Engineer: The target is the bacterial FMN reductase (NADH) NtaB, and the site is a surface formed mainly by loops and helices. The binder is a nanobody.

Target: MDEKAKKTALRMIPYGLYVLTSRSSEGAAAATVNWVTQASFEPPLVVVAVKTDSRIYGVLRSSGAFALNFLGKDQGEVAYAFFKPVESDERQIGGHEYDVGTTGSPILRAAPAFVECRVTDVVERGDHAVVVGEVVEAGVRREPEGRPDEAILWLKDLGPKIFYGG

Starting binder: EVQLLESGGGEVQPGGSLRLSCAASGFTAGDSTMSWYRQAPGKQREWVSVILDNGRIFYAESVKGRFTISRDNAKNTLYLQMSSLRAEDTAVYYCAKLDEDSDDIMDYYWGQGTLVTVKP

Co-folded model of the target and the binder:
């Protein structure tokens, strides 16, 4: 397989940026992710690819639940806060305040919108597991201006040379 | 070869100021996304600030208003001006350059770090 062609083609996939959060008896975890899609209307399913050697993956597997926290166009600092593992306590994760959602998952107060999911399936075939979650809760704290998918932070908004799989 | 060399660390009193420098070689600092991270004893490395290749700047909430990231293209050097320092700012500070050839996790080239100690 032509490696240059593979790299170019895979980089044509557009991504938003999201903060994946979860909580178990071992504590809360968060990570900025971009390999996210909806996969069903009924039931409402989302798919997130999660790095299998990450703390967030272990917490998510233990709890069976997670939240996706959406980011506004001007919230690059929130995305940056969670590219690497962070400290947490009962009120903050990575220095950001959170509410405890219906699933127990942290919901970042800074996020304009969120969904909470229960894990229904996990496929472990590569360095990221494919996690399927059924949406069981959703909220909008600040209505998007214009198209919702244009109002969020995109990976490309962080510069022309940034590529991420997280 | 990408190399990053931090300097400017030392001991300061609370409320004091320091300016950290990161001399870059093997690439053009002005065309790169560059960051400061820090690691306190017994804690994970945490993000402090970033200047993007398009010039946008972000700060961690804990340092906003107290720290200023900048770069001097003539000297190929990244700076972190720290003021109103607190005990919780005590850490080894690392300069980081985005690895533009990696497309997995957000990967960086790292410097060796410079120690900042804010006396209690």
């Amino acid at each position: 397989m032509d490696e240059k062609a593979k790299k170019t083609a895979l980089r044509m996939i557009p991504y938003g940026l999201y903060v994946l959060t979860s909580r178990s008896s071992e504590g809360a975890a968060a990570a900025t992710v971009n390999w996210v899609t909806q996969a069903s209307f009924e039931p409402p399913l989302v798919v997130v690819a999660v790095k299998t050697d990450s703390r967030i993956y272990g917490v998510l597997r233990s709890s069976g639940a997670f939240a996706l926290n959406f980011l506004g166009k001007d919230q690059g600092e929130v995305a940056y806060a969670f590219f690497k593992p962070v400290e947490s306590d009962e009120r903050q994760i990575g220095g950001h305040e959170y509410d405890v959602g219906t699933t127990g998952s942290p919901i970042l107060r800074a996020a304009p919108a969120f969904v909470e999911c229960r894990v229904t399936d996990v496929v472990e075939r590569g360095d990221h597991a494919v996690v399927v979650g059924e949406v069981v809760e959703a909220g909008v704290r600040r209505e998007p201006e214009g198209r919702p998918d244009e109002a969020i932070l995109w990976l490309k908004d962080l510069g022309p040379k940034i590529f991420y799989g997280g | 070869e990408v190399q990053l060399l931090e300097s400017g660390g030392g001991e300061v009193q609370p409320g004091g100021s320091l300016r950290l420098s990161c001399a870059a070689s093997g690439f053009t600092a002005g065309d790169s996304t560059m960051s400061w991270y820090r690691q306190a004893p017994g804690k994970q490395r945490e993000w402090v600030s970033v200047i993007l290749d398009n010039g946008r700047i972000f700060y961690a909430e804990s340092v906003k208003g107290r720290f200023t990231i900048s770069r001097d293209n003539a000297k190929n050097t990244l700076y972190l001006q720290m003021s109103s320092l607190r005990a919780e700012d005590t850490a080894v500070y690392y300069c980081a350059k985005l690895d533009e050839d990696s497309d997995d996790i957000m990967d960086y080239y790292w410097g060796q770090g410079t120690l900042v100690t804010v006396k209690p």

Numbering is sequential along each chain. How does the binder sit?

Analyst: Every structure and outcome here is predicted, with no input from binding measurements. The binder's framework and CDR2 cover target Glu77, Tyr80 and Lys84, while CDR3 reaches target Phe83 and the loop from Lys161 to Tyr164.

Engineer: What does D53P do in CDR2?

Analyst: It is predicted to be tolerated, without gain, so the starting design remains the running best. Binder Asp53 rests against target Pro160, which proline only grazes. Close packing there may matter little.

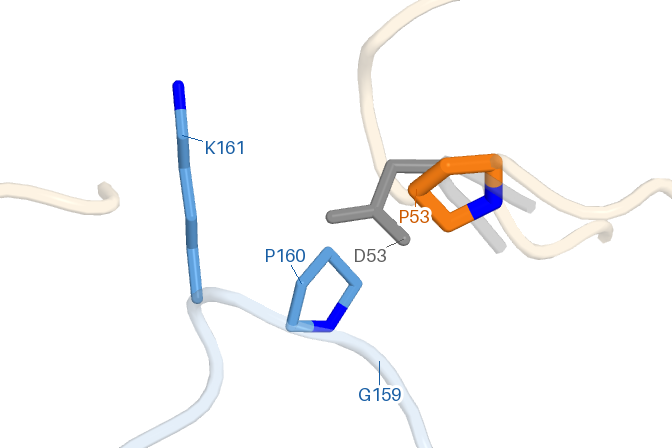
D53P near target Pro160, with the old side chain gray, the new one orange and target residues blue. Throughout, dashed lines are the polar contacts of just the one model drawn; the text follows the consensus of the predictions, so the two can differ.

Engineer: And I105E in CDR3?

Analyst: This substitution is predicted to strengthen binding and is carried forward. Binder Ile105 lies against target Tyr164, whereas glutamate forms a salt bridge with target Lys51. Pairing with that positive charge seems worth more than the hydrophobic contact.

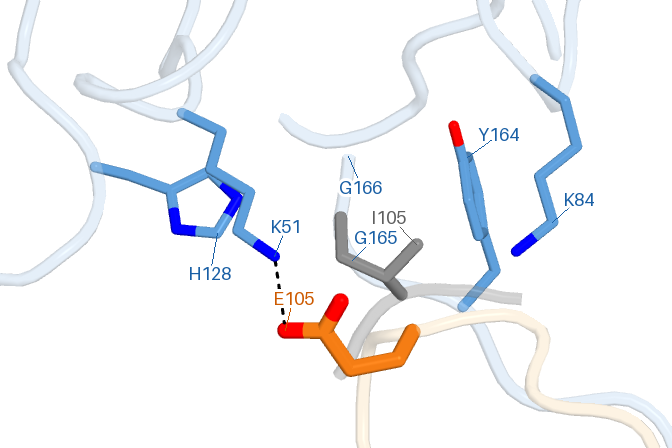
I105E with target Lys51, Lys84 and Tyr164.

Engineer: How about L98K+E105I, both in CDR3?

Analyst: The pair is predicted to be severely damaging and is dropped. Binder Ile105 meets target Phe83 and Tyr164 but gives up the bridge to Lys51. Binder Lys98 only skims target Ile162, where leucine packs. Both losses plausibly contribute.

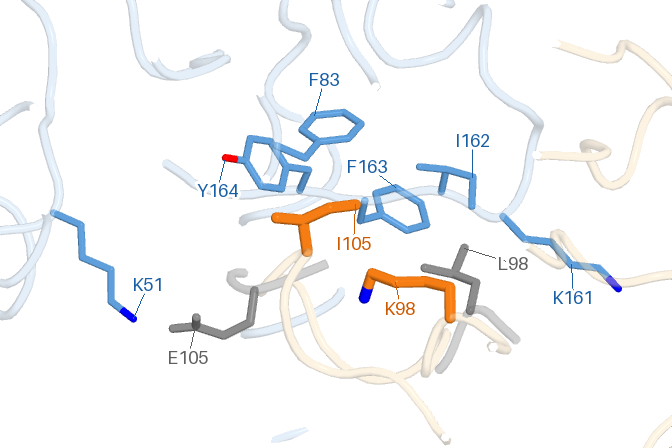
L98K+E105I with target Lys51, Phe83, Ile162 and Tyr164.

Engineer: What happens with I57A+F58L+Y108E?

Analyst: Binding is predicted to improve, making this variant the running best. In CDR2, binder Leu58 keeps phenylalanine's contacts with target Gly76 and Glu77 and adds Tyr80, while position 57 has no stable contact either way. In CDR3, binder Glu108 replaces tyrosine's packing against target Lys84 with a salt bridge. Both new contacts look favorable, but no single substitution can take the credit.

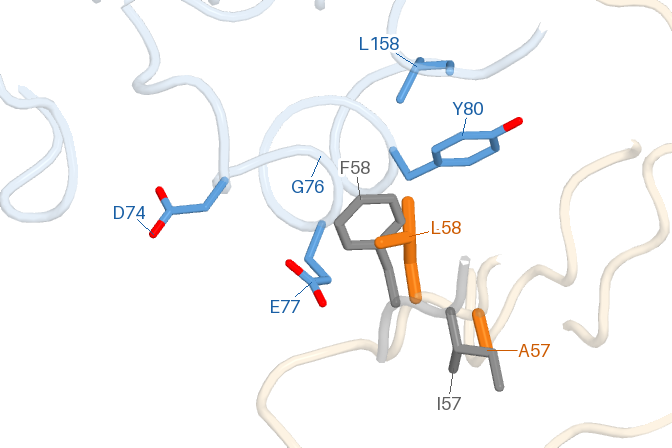
F58L and I57A with target Gly76, Glu77 and Tyr80.

Engineer: What about E108Q?

Analyst: It is predicted to weaken binding, so binder Glu108 stays. Glutamine is similar in size but neutral, and the salt bridge to target Lys84 fades to a glancing contact. That suggests the charge matters, although binder Asp104 also loses contacts with target Arg11, Phe163 and Tyr164.

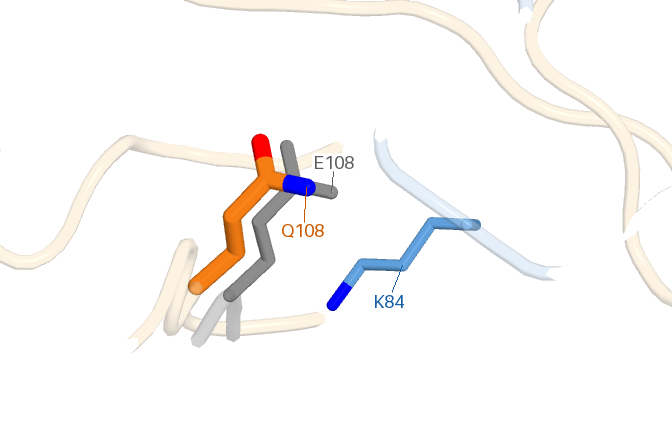
E108Q beside target Lys84.

Engineer: And L58E?

Analyst: This one is predicted to impair binding greatly and is discarded. Binder Glu58 loses leucine's contact with target Tyr80 and puts a negative charge beside target Glu77, as does binder Glu61. Repulsion and lost packing are the likely costs.

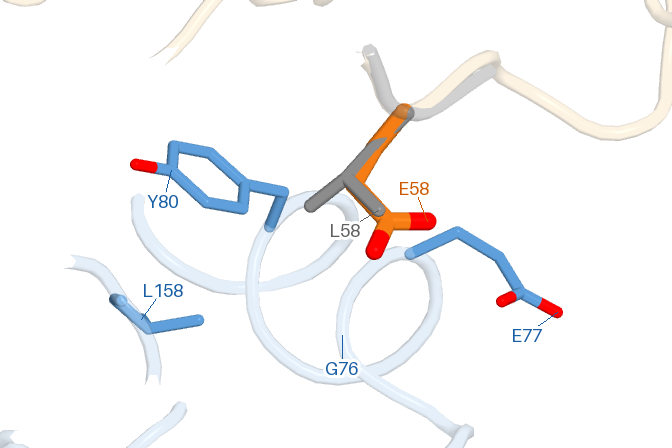
L58E with target Gly76, Glu77 and Tyr80.

Engineer: How does L58Y+E105I fare?

Analyst: It is predicted to be damaging, and the running best stands. Binder Tyr58 touches the same residues as leucine. Binder Ile105 gains packing with target Tyr80, Phe83, Ile162 and Tyr164 and a backbone hydrogen bond with Phe163, and it removes a negative charge near target Asp127. Yet the bridge to target Lys51 is gone. Given I105E alone, that loss is a reasonable suspect, though tyrosine may contribute.

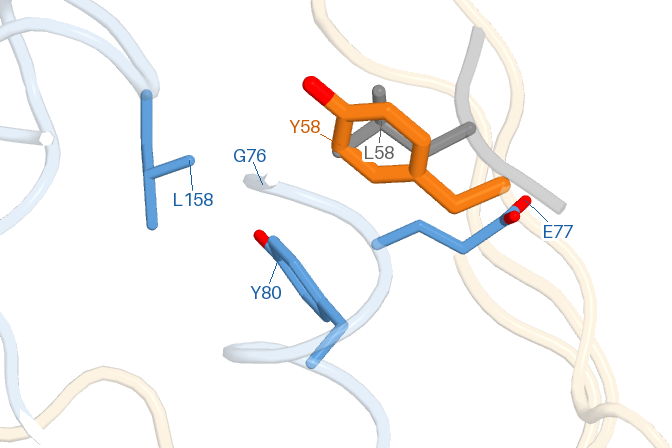
L58Y with target Gly76, Glu77 and Tyr80.

Engineer: What comes of N54G+L98P?

Analyst: The pair is predicted to be advantageous and joins the running best. Its own contacts do not explain why: binder position 54 in CDR2 has no lasting contact, and position 98 only grazes target Ile162, before and after. Glycine and proline may alter the loops' shapes. Elsewhere, binder Thr33 gains packing with target Ile162, and binder Glu100 and Asp101 gain backbone hydrogen bonds to target Arg11 and Lys7, respectively, though some other contacts disappear.

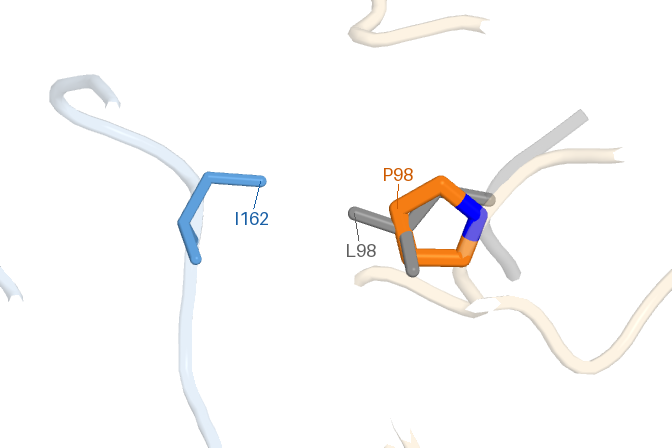
L98P beside target Ile162.

Engineer: What about S35T+L52M, in CDR1 and CDR2?

Analyst: Together they are predicted to weaken binding, and neither is kept. Binder Thr35 loses serine's faint contact with target Tyr80, while binder Met52 retains leucine's contacts with target Tyr80 and Leu158. These small differences explain little. The cost may be indirect, as binder Thr33 leaves target Ile162 and hydrogen bonds to target Arg11 and Gly165 are lost.

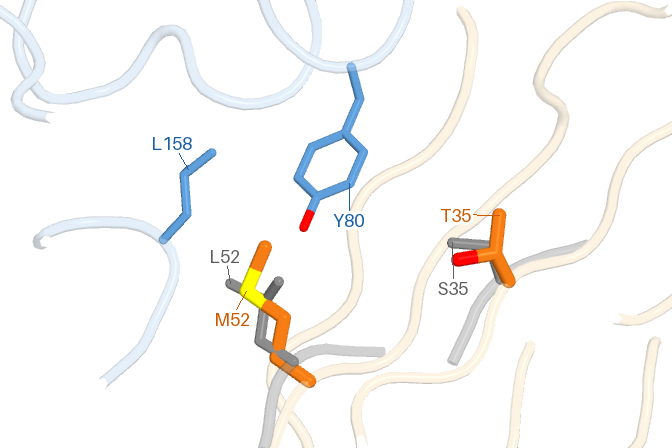
S35T+L52M with target Tyr80 and Leu158.

Engineer: And L52N+R56T+L58Y, all in CDR2?

Analyst: This variant is predicted to impair binding and is set aside. Binder Asn52 trades packing against target Tyr80 and Leu158 for a hydrogen bond to the Leu158 backbone. Binder Thr56 loses a marginal contact with target Asp74, and binder Tyr58 adds target Leu158. A polar residue at 52 may suit this hydrophobic patch poorly, but its effect is not isolated.

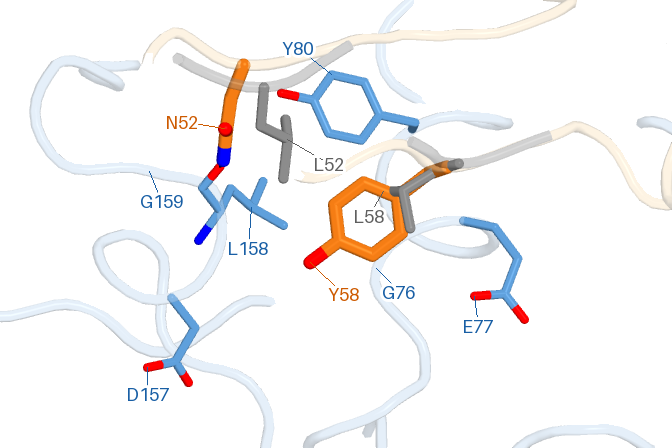
L52N and L58Y with target Glu77, Tyr80 and Leu158.

Engineer: What does D31L+D53N+D107S do?

Analyst: It is predicted to weaken binding sharply, so all three aspartates stay. Binder position 31 in CDR1 loses its backbone hydrogen bond to target Lys161, and position 107 in CDR3 loses its own to target Lys84. Binder Asn53 still rests on target Pro160. Removing acids near these lysines may reduce attraction and shift the loops.

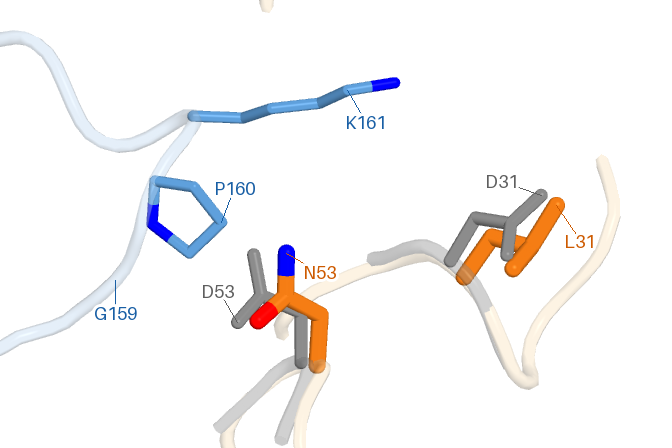
D31L and D53N with target Pro160 and Lys161.

Engineer: How about Y59L+P98S+D107N?

Analyst: The combination is predicted to be damaging and is not adopted. Binder position 59 in CDR2 only brushes target Glu77 either way. Binder Ser98 loses proline's light contact with target Ile162, and binder Asn107 lacks the backbone hydrogen bond to target Lys84. Both replacements of Asp107 lose that bond, hinting that aspartate positions the backbone, though neither comes alone.

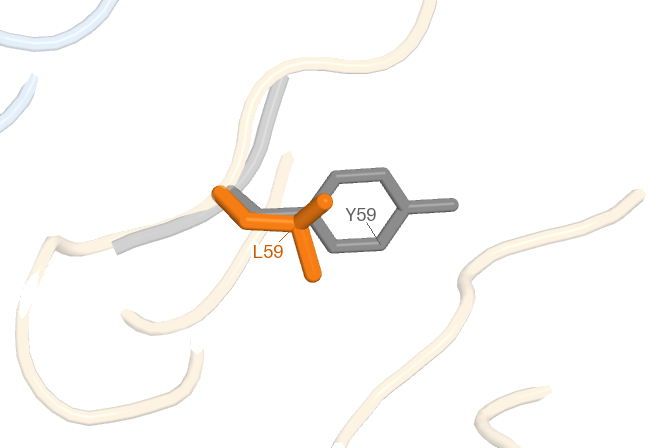
Y59L, with no target residue close enough to draw.

Engineer: And R56Y+D101A?

Analyst: Binding is predicted to weaken, leaving the running best unchanged. In CDR3, binder Ala101 keeps the backbone hydrogen bond to target Lys7 but cannot form aspartate's salt bridge with it. Binder Tyr56 loses arginine's slight contact with target Asp74. The missing bridge seems the likelier cause.

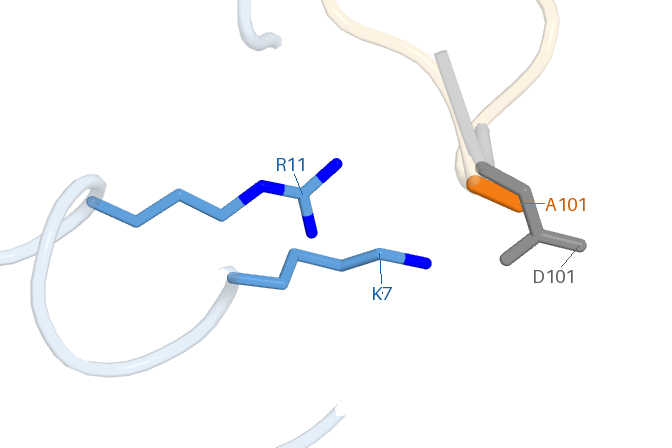
D101A with target Lys7 and Arg11.

Engineer: What happens with L58W+D104Y+M106L?

Analyst: The set is predicted to be tolerated, but brings no advantage and is not kept. Binder Trp58 retains leucine's contacts and adds target Leu158. In CDR3, binder position 104 remains peripheral, while Leu106 keeps target Phe83 and exchanges Ile162 and Tyr164 for Tyr80. There appears to be room for a large ring at 58, although gains and losses may cancel.

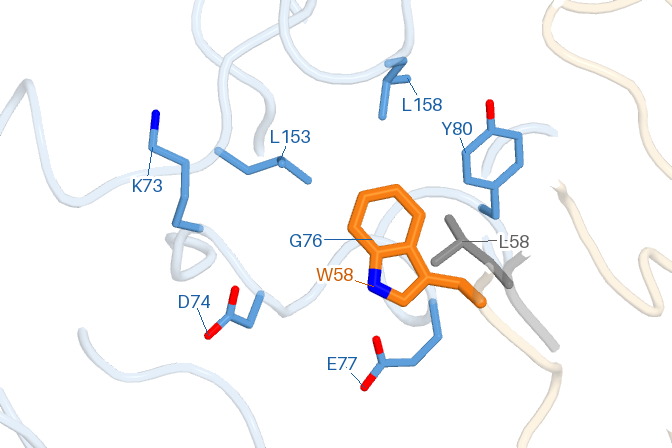
L58W with target Gly76, Glu77, Tyr80 and Leu158.

Engineer: What about L52K+E105Q+M106D?

Analyst: This variant is predicted to be highly damaging and is rejected. Binder Lys52 loses target Tyr80. Binder Gln105 contacts target Lys84 and Tyr164 but surrenders the salt bridges to Lys51 and Lys84. Binder Asp106 takes over those bridges, at the expense of methionine's packing against target Phe83, Ile162 and Tyr164. Since the lysines remain paired, lost hydrophobic contact is a plausible explanation.

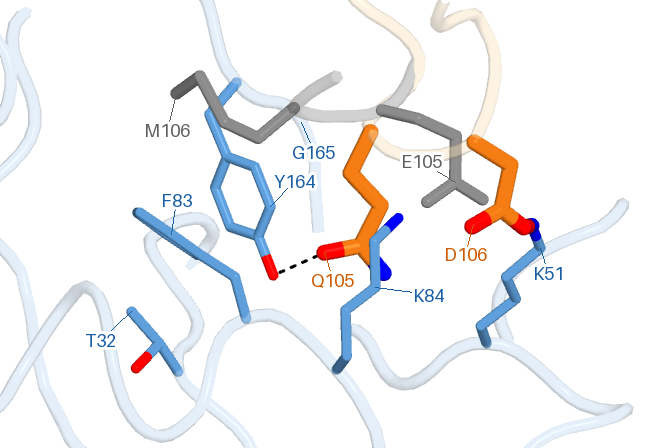
E105Q and M106D with target Lys51, Phe83, Lys84 and Tyr164, the old binder overlaid on the new pose.

Engineer: Which design is best overall?

Analyst: The one carrying N54G+I57A+F58L+L98P+I105E+Y108E. These substitutions are predicted to improve binding greatly over the start, and the interface is modelled with confidence.

Final binder: EVQLLESGGGEVQPGGSLRLSCAASGFTAGDSTMSWYRQAPGKQREWVSVILDGGRALYAESVKGRFTISRDNAKNTLYLQMSSLRAEDTAVYYCAKPDEDSDDEMDEYWGQGTLVTVKP

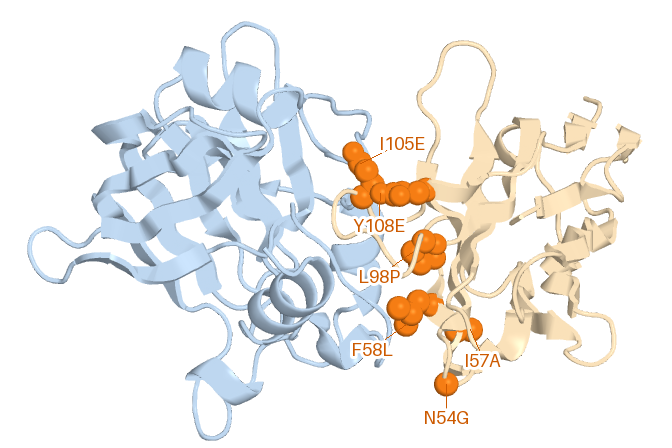
The final complex, with the target pale blue, the binder pale orange and side chains that differ from the start as orange spheres.

Engineer: What does this target want from a binder?

Analyst: The predictions favor an acidic CDR3 around hydrophobic contacts. Binder Glu105, paired with target Lys51 and Lys84, has the most direct support. Glutamate is also favored over glutamine at 108, although its bridge is not steady in the final complex. Binder Asp101 and Asp103 pair with target Lys7 and Arg11, while binder Asp31 and Asp107 make backbone hydrogen bonds to target Lys161 and Lys84.

For packing, they favor nonpolar side chains: binder Leu52 and Leu58 against target Tyr80, and binder Met106 against target Phe83, Ile162 and Tyr164. The binder's framework residues Tyr37, Trp47 and Trp110 also line the interface, but no variant tests them.

They argue against an acid at binder position 58, beside target Glu77, and against removing the charge at binder 105 or 108. Less certainly, because those substitutions come in groups, they disfavor polar side chains at binder 52 and 106 and removal of the aspartates facing the target's lysines.